User: The target is bacterial restriction endonuclease subunit S.

Target sequence: MNRSNAISFVKIEDVCTTASGGTPLSSKTEYYNGGTIRWLRSGEVAQGEIFKSELYITEEGLKNSSAKIFSPDTVLVAMYGATAGEVGILRCEAATNQAVCGISSTELISPNYLYHVLRFSKRALVRLAGGGAQPNISQKIIREFIIPLPHLTSNTNS

Starting binder: SPEETRRELLDSIESFVPGHPQVKRYVDILRGFNENQLEEFASTAKSLIEKYIDSEDPKLNLFGKLLIPLYVFILDLIEELRRQ

Predicted complex (target, then binder):
């Protein structure tokens, strides 16, 4: 009998990598003016599917900060601020500020599945962060968060 | 009827949880649905997930979590049909 849809429960870190963004020094206009690198603030994560950013940074801003470029299909979680717990997914390359966690899928979990499972998990993540008006969802909380993972057919062909 | 099929499918998801062997059958049924039927199932699954995902009852919470793979699979089928 085929068990193609058995489900396991795994930590995010077992199937993904995580990283946070950064903010180029805001007093240095050369880190922003004329920039072509999309740079998202945590409030922009709530869009869901993300095709654009309000702001941009320069290559110099990127080099001189902790900002990093996330690839398309990276799932984003707002870690703190007014939108803590909101989940989005990149459909373009973008960097983010430090309040955003980028979650990159391995081959073990599709980015679209990860996006949806985390969207349904907003209240659980906020609760693990201690709740309240200003939750702080650390990368550790995200990495250790347990999600259902279906094992669809990958090991039962032939 | 589509509503009876939807109800049967969702009722069977709980038996799915312990590795139920009929999952392929349910997948095959869903692949036969048109876009409107799939959208209705997706909407129903989403509502049930939202209802149970934060339940303090462990059985209902588990049920909500196990609906997520089904919901995403239905969304994938809808996207597949739209590309055709």

Expert: All structures and outcomes here come from computed predictions, not measurements.

User: What happens with binder Ile49 to Val in helix 3, plus Leu66 to Gln and Leu75 to Trp in helix 4?

Expert: This variant is predicted to destabilize the complex. Val49 still meets target Phe120 and Gln66 meets target Ile7, but Trp75 only grazes target His116, which leucine lay against. The binder shifts, bringing its Glu79 near the like-charged target Glu49. That repulsion, or polar glutamine beside greasy Ile7, may contribute. The starting design remains the parent.

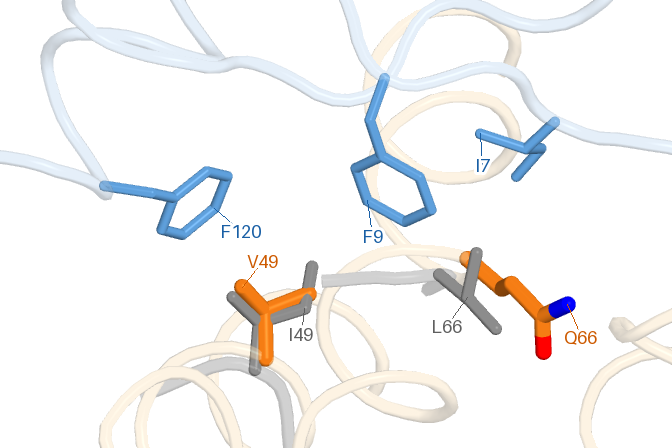
Leu66 to Gln and Ile49 to Val, with old side chains gray, new ones orange and target Ile7, Phe9 and Phe120 blue. In every panel, a dashed line is a polar contact in that particular model; the discussion ignores those that don't recur across predictions.

User: And Ile49 to Val with Pro69 to Tyr and Leu75 to Phe?

Expert: The combination is predicted to be severely damaging, and no reliable placement emerges. In the parent, Pro69 of helix 4 nestles against target Tyr113 and Pro150. Tyrosine may be too large there, though no single change can be blamed.

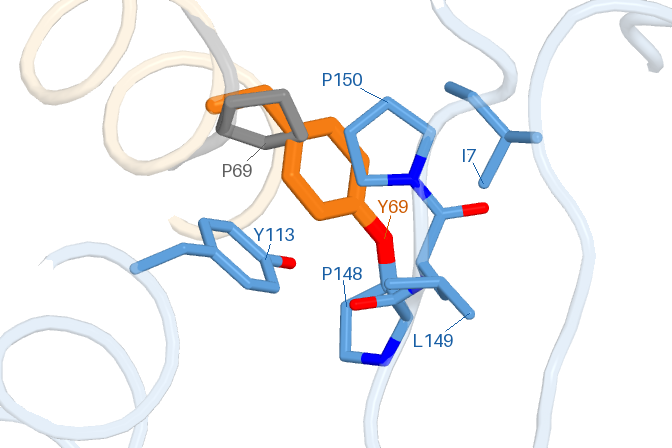
Pro69 to Tyr, with target Ile7, Tyr113, Pro148 and Pro150.

User: What about His20 to Asn, in the loop after helix 1?

Expert: It is predicted to stabilize the complex, and becomes the parent. Histidine had no lasting contact, whereas the smaller, polar asparagine rests against target Asn5. The binder also repositions so that its Lys65 reaches target Phe9, and either contact could explain the gain.

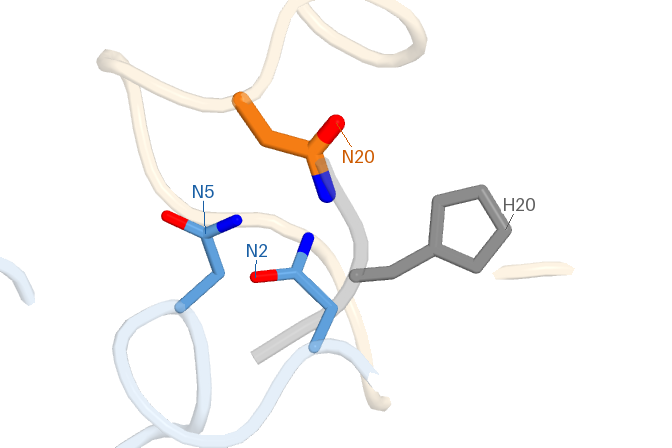
His20 to Asn near target Asn2 and Asn5, with the old binder laid onto the new pose.

User: How does Lys65 to Val, in helix 4, fare?

Expert: The prediction is that it destabilizes the complex. Valine keeps target Phe9 and adds Pro148, but the binder moves: its Leu62 and Leu66 leave Phe9, and its Asn20 leaves target Asn5. Lysine's long, flexible chain may suit the surrounding packing better than a short, branched one.

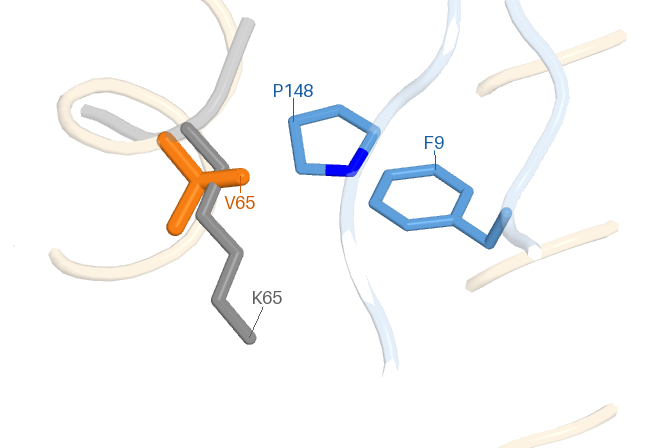
Lys65 to Val, with target Phe9 and Pro148.

User: Suppose Lys65 to Val comes with Glu40 to Lys and Leu66 to Ala?

Expert: Together they are predicted to destabilize the complex greatly. Position 40, in helix 3, makes no stable contact either way. Val65 trades target Phe9 for Pro148, while Ala66 merely brushes target Ile7, where leucine covered both Ile7 and Phe9. Stripping hydrophobic bulk from this target strand is a plausible cause.

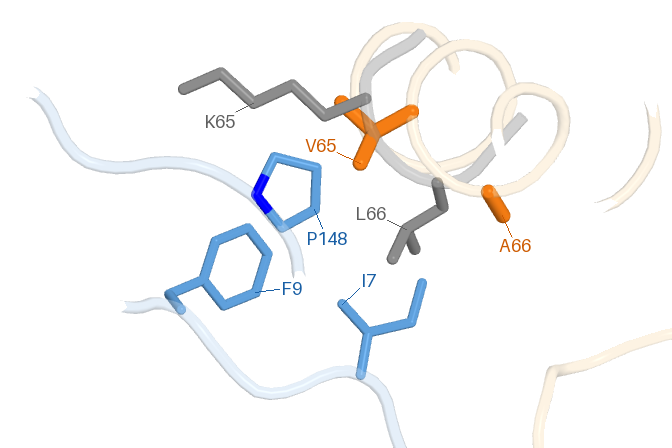
Lys65 to Val and Leu66 to Ala, with target Ile7, Phe9 and Pro148.

User: What of Ile49 to Glu, Leu62 to Tyr and Glu79 to Val?

Expert: This set is predicted to be highly damaging, leaving the binder's position uncertain. In the parent, Ile49 lies against target Phe120, Leu62 lies against target Phe9, and Glu79 has no regular partner. A charge beside one ring, or extra bulk beside the other, could be responsible.

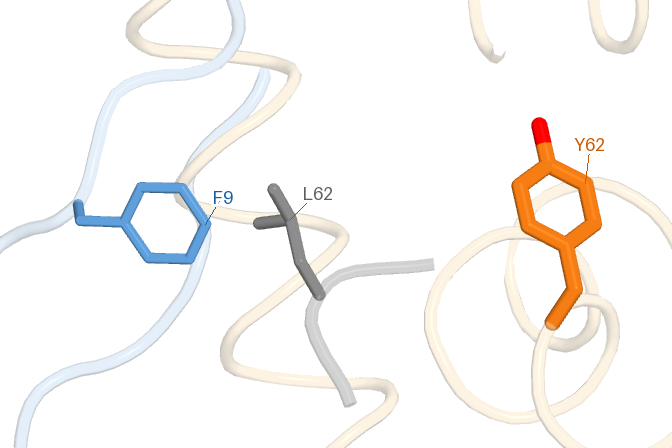
Leu62 to Tyr near target Phe9, with the variant laid onto the parent's pose.

User: And Val17 to Ile, in the loop after helix 1, with Ile49 to Val and Leu75 to Ser?

Expert: These are predicted to be advantageous, and all carry into the new parent. Position 17 lets go of target Ala6 and His151, position 75 lets go of target His116, and Val49 keeps target Phe120. The binder settles differently, losing its Asn20 contact but bringing Leu9, Ser12 and Phe16 of helix 1 against target Ile7. The benefit probably comes from this new seating.

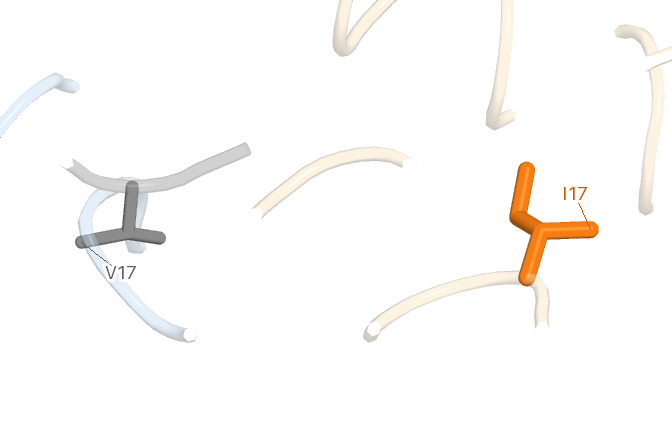
Val17 to Ile, with the old binder laid onto the new pose and no target residue near enough to draw.

User: What about Phe16 to Gln with Val49 to Ile and Ser75 to Leu?

Expert: They are predicted to be tolerated, with no real gain, so the parent stays. Gln16 replaces the ring's packing against target Ile7 and Phe9 with a hydrogen bond to the Ile7 backbone, perhaps an even trade. Ile49 meets target Phe120, and Leu75 returns to target His116.

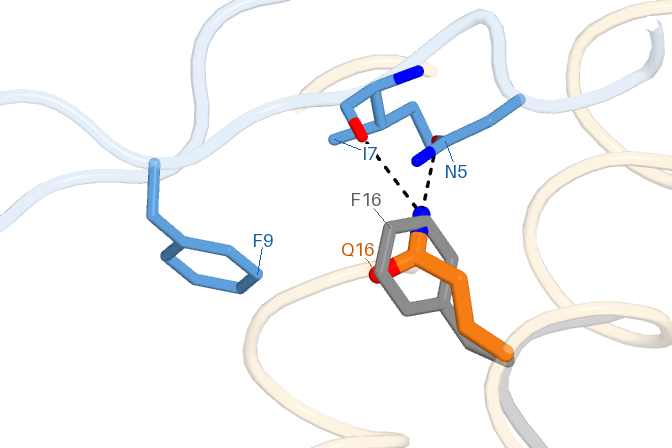
Phe16 to Gln, with target Asn5, Ile7 and Phe9.

User: And Ser75 to Leu alone?

Expert: By itself, it is predicted to destabilize the complex sharply. Leu75 and binder Tyr71 both gain contact with target His116, but the binder shifts and its Leu9, Ser12 and Phe16 come off target Ile7. Leucine seems to favor a seating that sacrifices helix 1. The previous variant accommodated it, so its cost depends on context.

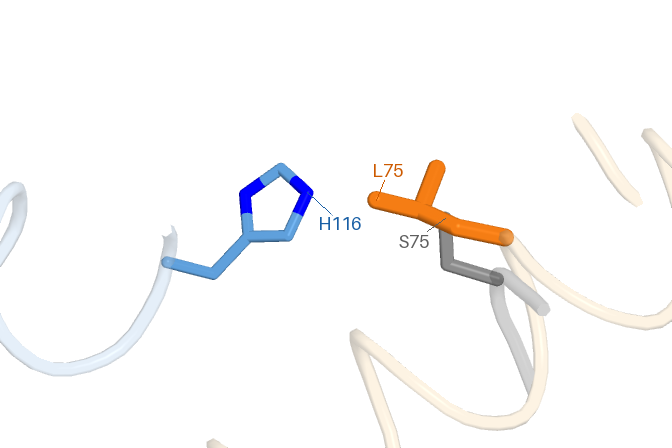
Ser75 to Leu, with target His116.

User: How about Glu8 to Leu and Phe16 to Ile in helix 1, with Lys65 to Ile?

Expert: Heavy damage to the complex is predicted. Position 8 only skims the target before and after. Ile16 gives up target Ile7 and Phe9 for Asn5, while Ile65 keeps target Phe9 and adds Pro148, as valine alone did. Binder Ile68 loses target Tyr113, and binder Pro69 loses target Ile7. Branching at 65 may again disturb neighbors, and isoleucine at 16 lacks both phenylalanine's reach and glutamine's hydrogen bonding.

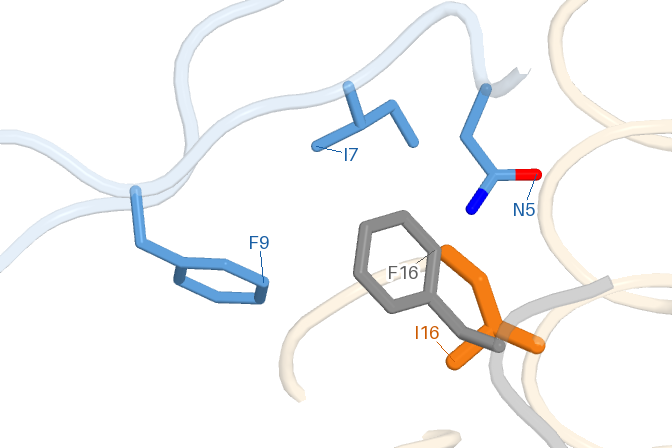
Phe16 to Ile, with target Asn5, Ile7 and Phe9.

User: What does Val49 to Ile do alone?

Expert: It is predicted to be neutral, and valine stays. Both side chains lie against target Phe120, which apparently accepts either branched hydrophobic partner.

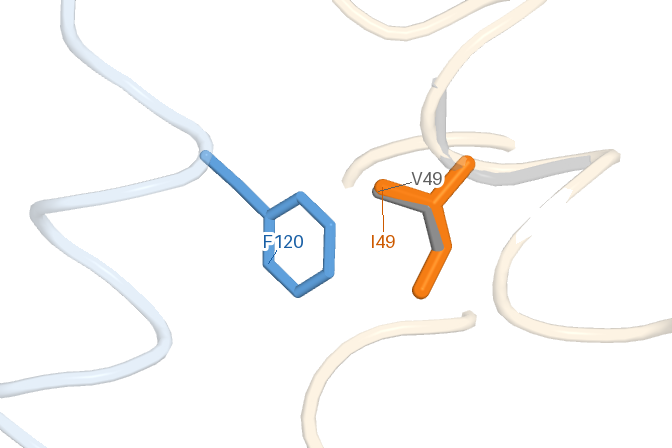
Val49 to Ile, with target Phe120.

User: And Ile53 to Lys, in helix 3?

Expert: That change is predicted to be damaging. Isoleucine hardly reached target Phe120, whereas lysine lies along it and hydrogen-bonds to its backbone. However, binder Ile68 loses target Tyr113, and binder Asp76 loses its hydrogen bond to target Asn112. These losses in helix 4 appear to outweigh the local gain.

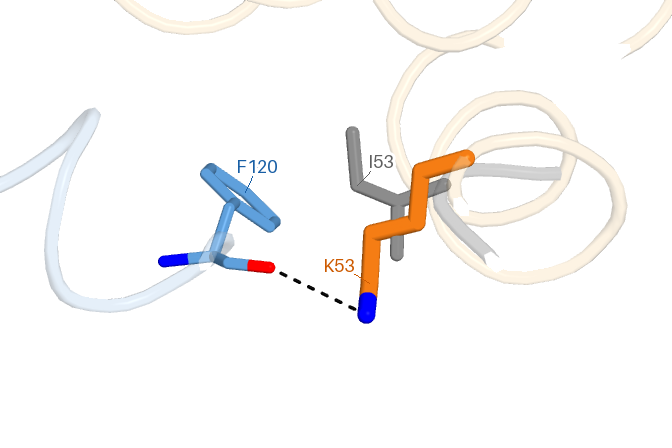
Ile53 to Lys, with target Phe120.

User: What about Phe16 to Gln by itself?

Expert: The swap is predicted to be tolerated, without displacing the parent. Glutamine gives up the ring's packing against target Ile7 and Phe9, but touches target Asn5 and hydrogen-bonds to it and to the Ile7 backbone. Its amide seems to compensate by using the strand's polar edge.

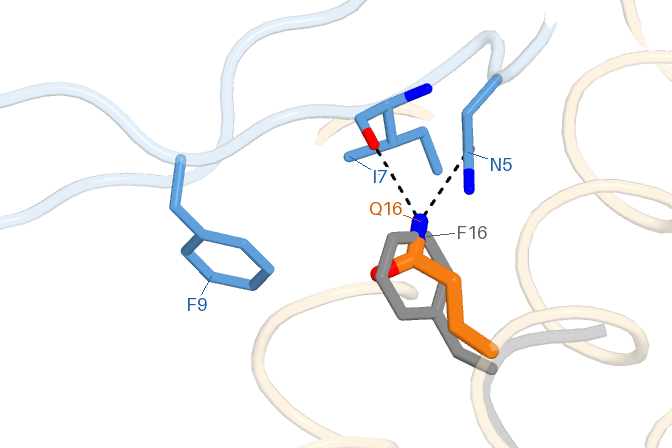
Phe16 to Gln, with target Asn5, Ile7 and Phe9.

User: What follows from Asp11 to Asn, Ser12 to Tyr and Phe73 to Thr?

Expert: They are predicted to destabilize the complex substantially. Positions 11 and 73 have no consistent target contact before or after. Ser12 sat against target Ala6 and Ile7, and tyrosine holds neither. The binder shifts, its Leu9 leaving target Ile7 and its Phe16 and Leu66 leaving target Phe9. Tyrosine may not fit, though Thr73 could also disturb the binder's own packing.

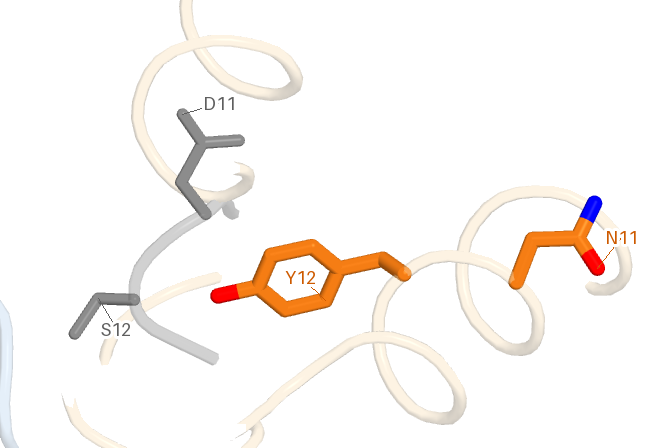
Ser12 to Tyr and Asp11 to Asn, with the old binder laid onto the new pose and no target residue near enough to draw.

User: And Glu8 to Asp, Leu66 to His and Phe73 to Tyr?

Expert: This variant is predicted to be very damaging. Asp8 loses glutamate's faint contact with target Ala6 and Thr153, and position 73 stays out of the interface. His66 still meets target Ile7 and Phe9, but the binder moves, with its Leu9 and Ser12 leaving Ile7 and its Phe16 leaving Phe9. A polar ring may suit this greasy patch poorly, although its effect is not isolated.

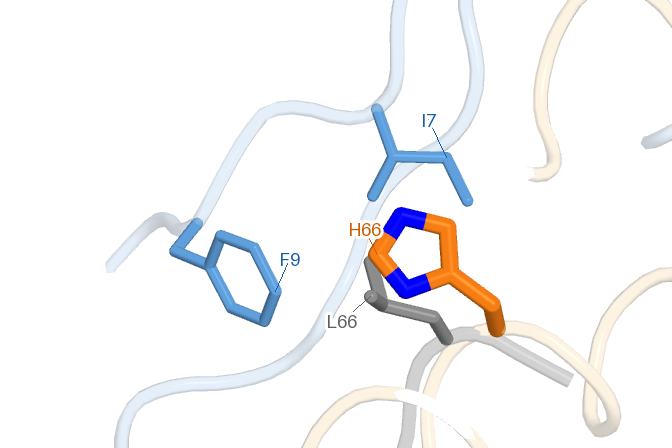
Leu66 to His, with target Ile7 and Phe9.

User: How does Val72 to Phe, in helix 4, turn out?

Expert: It is predicted to destabilize the complex severely. Valine fits against target Tyr113 and His116, whereas phenylalanine ends up at target Pro148. The binder shifts, and its Asp76 loses the hydrogen bond to target Asn112. The ring is probably too big for valine's space.

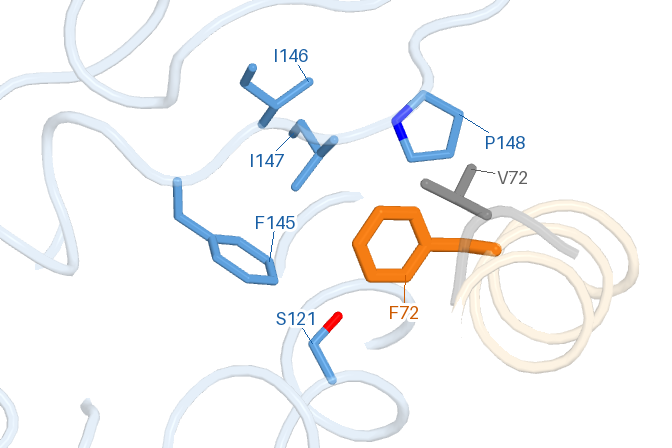
Val72 to Phe near target Phe145, Ile147 and Pro148, with the old binder laid onto the new pose.

User: And Phe41 to Tyr, in helix 3?

Expert: The added hydroxyl is predicted to be tolerated, and the parent stays. Neither ring has a steady contact with the target, which fits the lack of effect.

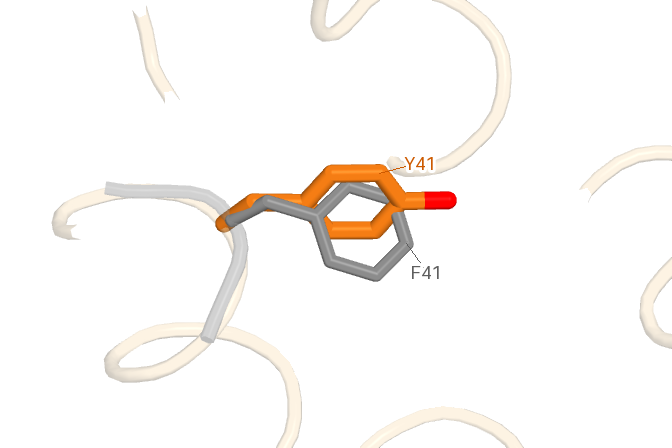
Phe41 to Tyr, with no target residue near enough to draw.

User: Which design is best overall, and what does this target want?

Expert: The best carries Val17 to Ile, His20 to Asn, Ile49 to Val and Leu75 to Ser. It is predicted to form a much more stable complex than the starting design.

Final binder: SPEETRRELLDSIESFIPGNPQVKRYVDILRGFNENQLEEFASTAKSLVEKYIDSEDPKLNLFGKLLIPLYVFISDLIEELRRQ

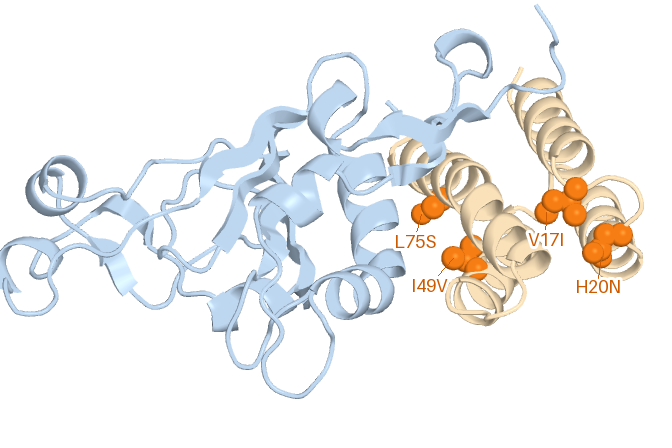
The final complex, with the target pale blue, the binder pale orange and changed side chains as orange spheres.

The predictions favor covering two hydrophobic areas of the target together. Its Ile7 and Phe9 are covered by binder Leu9, Ser12, Phe16, Leu62, Lys65 and Leu66. Position 16 takes phenylalanine or a hydrogen-bonding glutamine, and 65 prefers lysine to valine. A small residue at 12 and leucines at 62 and 66 look safest, though that rests on combined changes.

The target's helical face, from Tyr113 to Phe120, suits compact hydrophobic side chains: binder Ile68, Pro69, Val72, and valine or isoleucine at 49. Binder Lys46 and Tyr71 also flank Phe120. At the edges, binder Asp54 forms a salt bridge with target Arg127, and binder Asp76 hydrogen-bonds to target Asn112.

The predictions argue against a large ring at binder position 72, lysine at 53, and leucine alone in place of Ser75. Each makes a new contact but costs others, so the fit of the whole binder matters more than a local gain.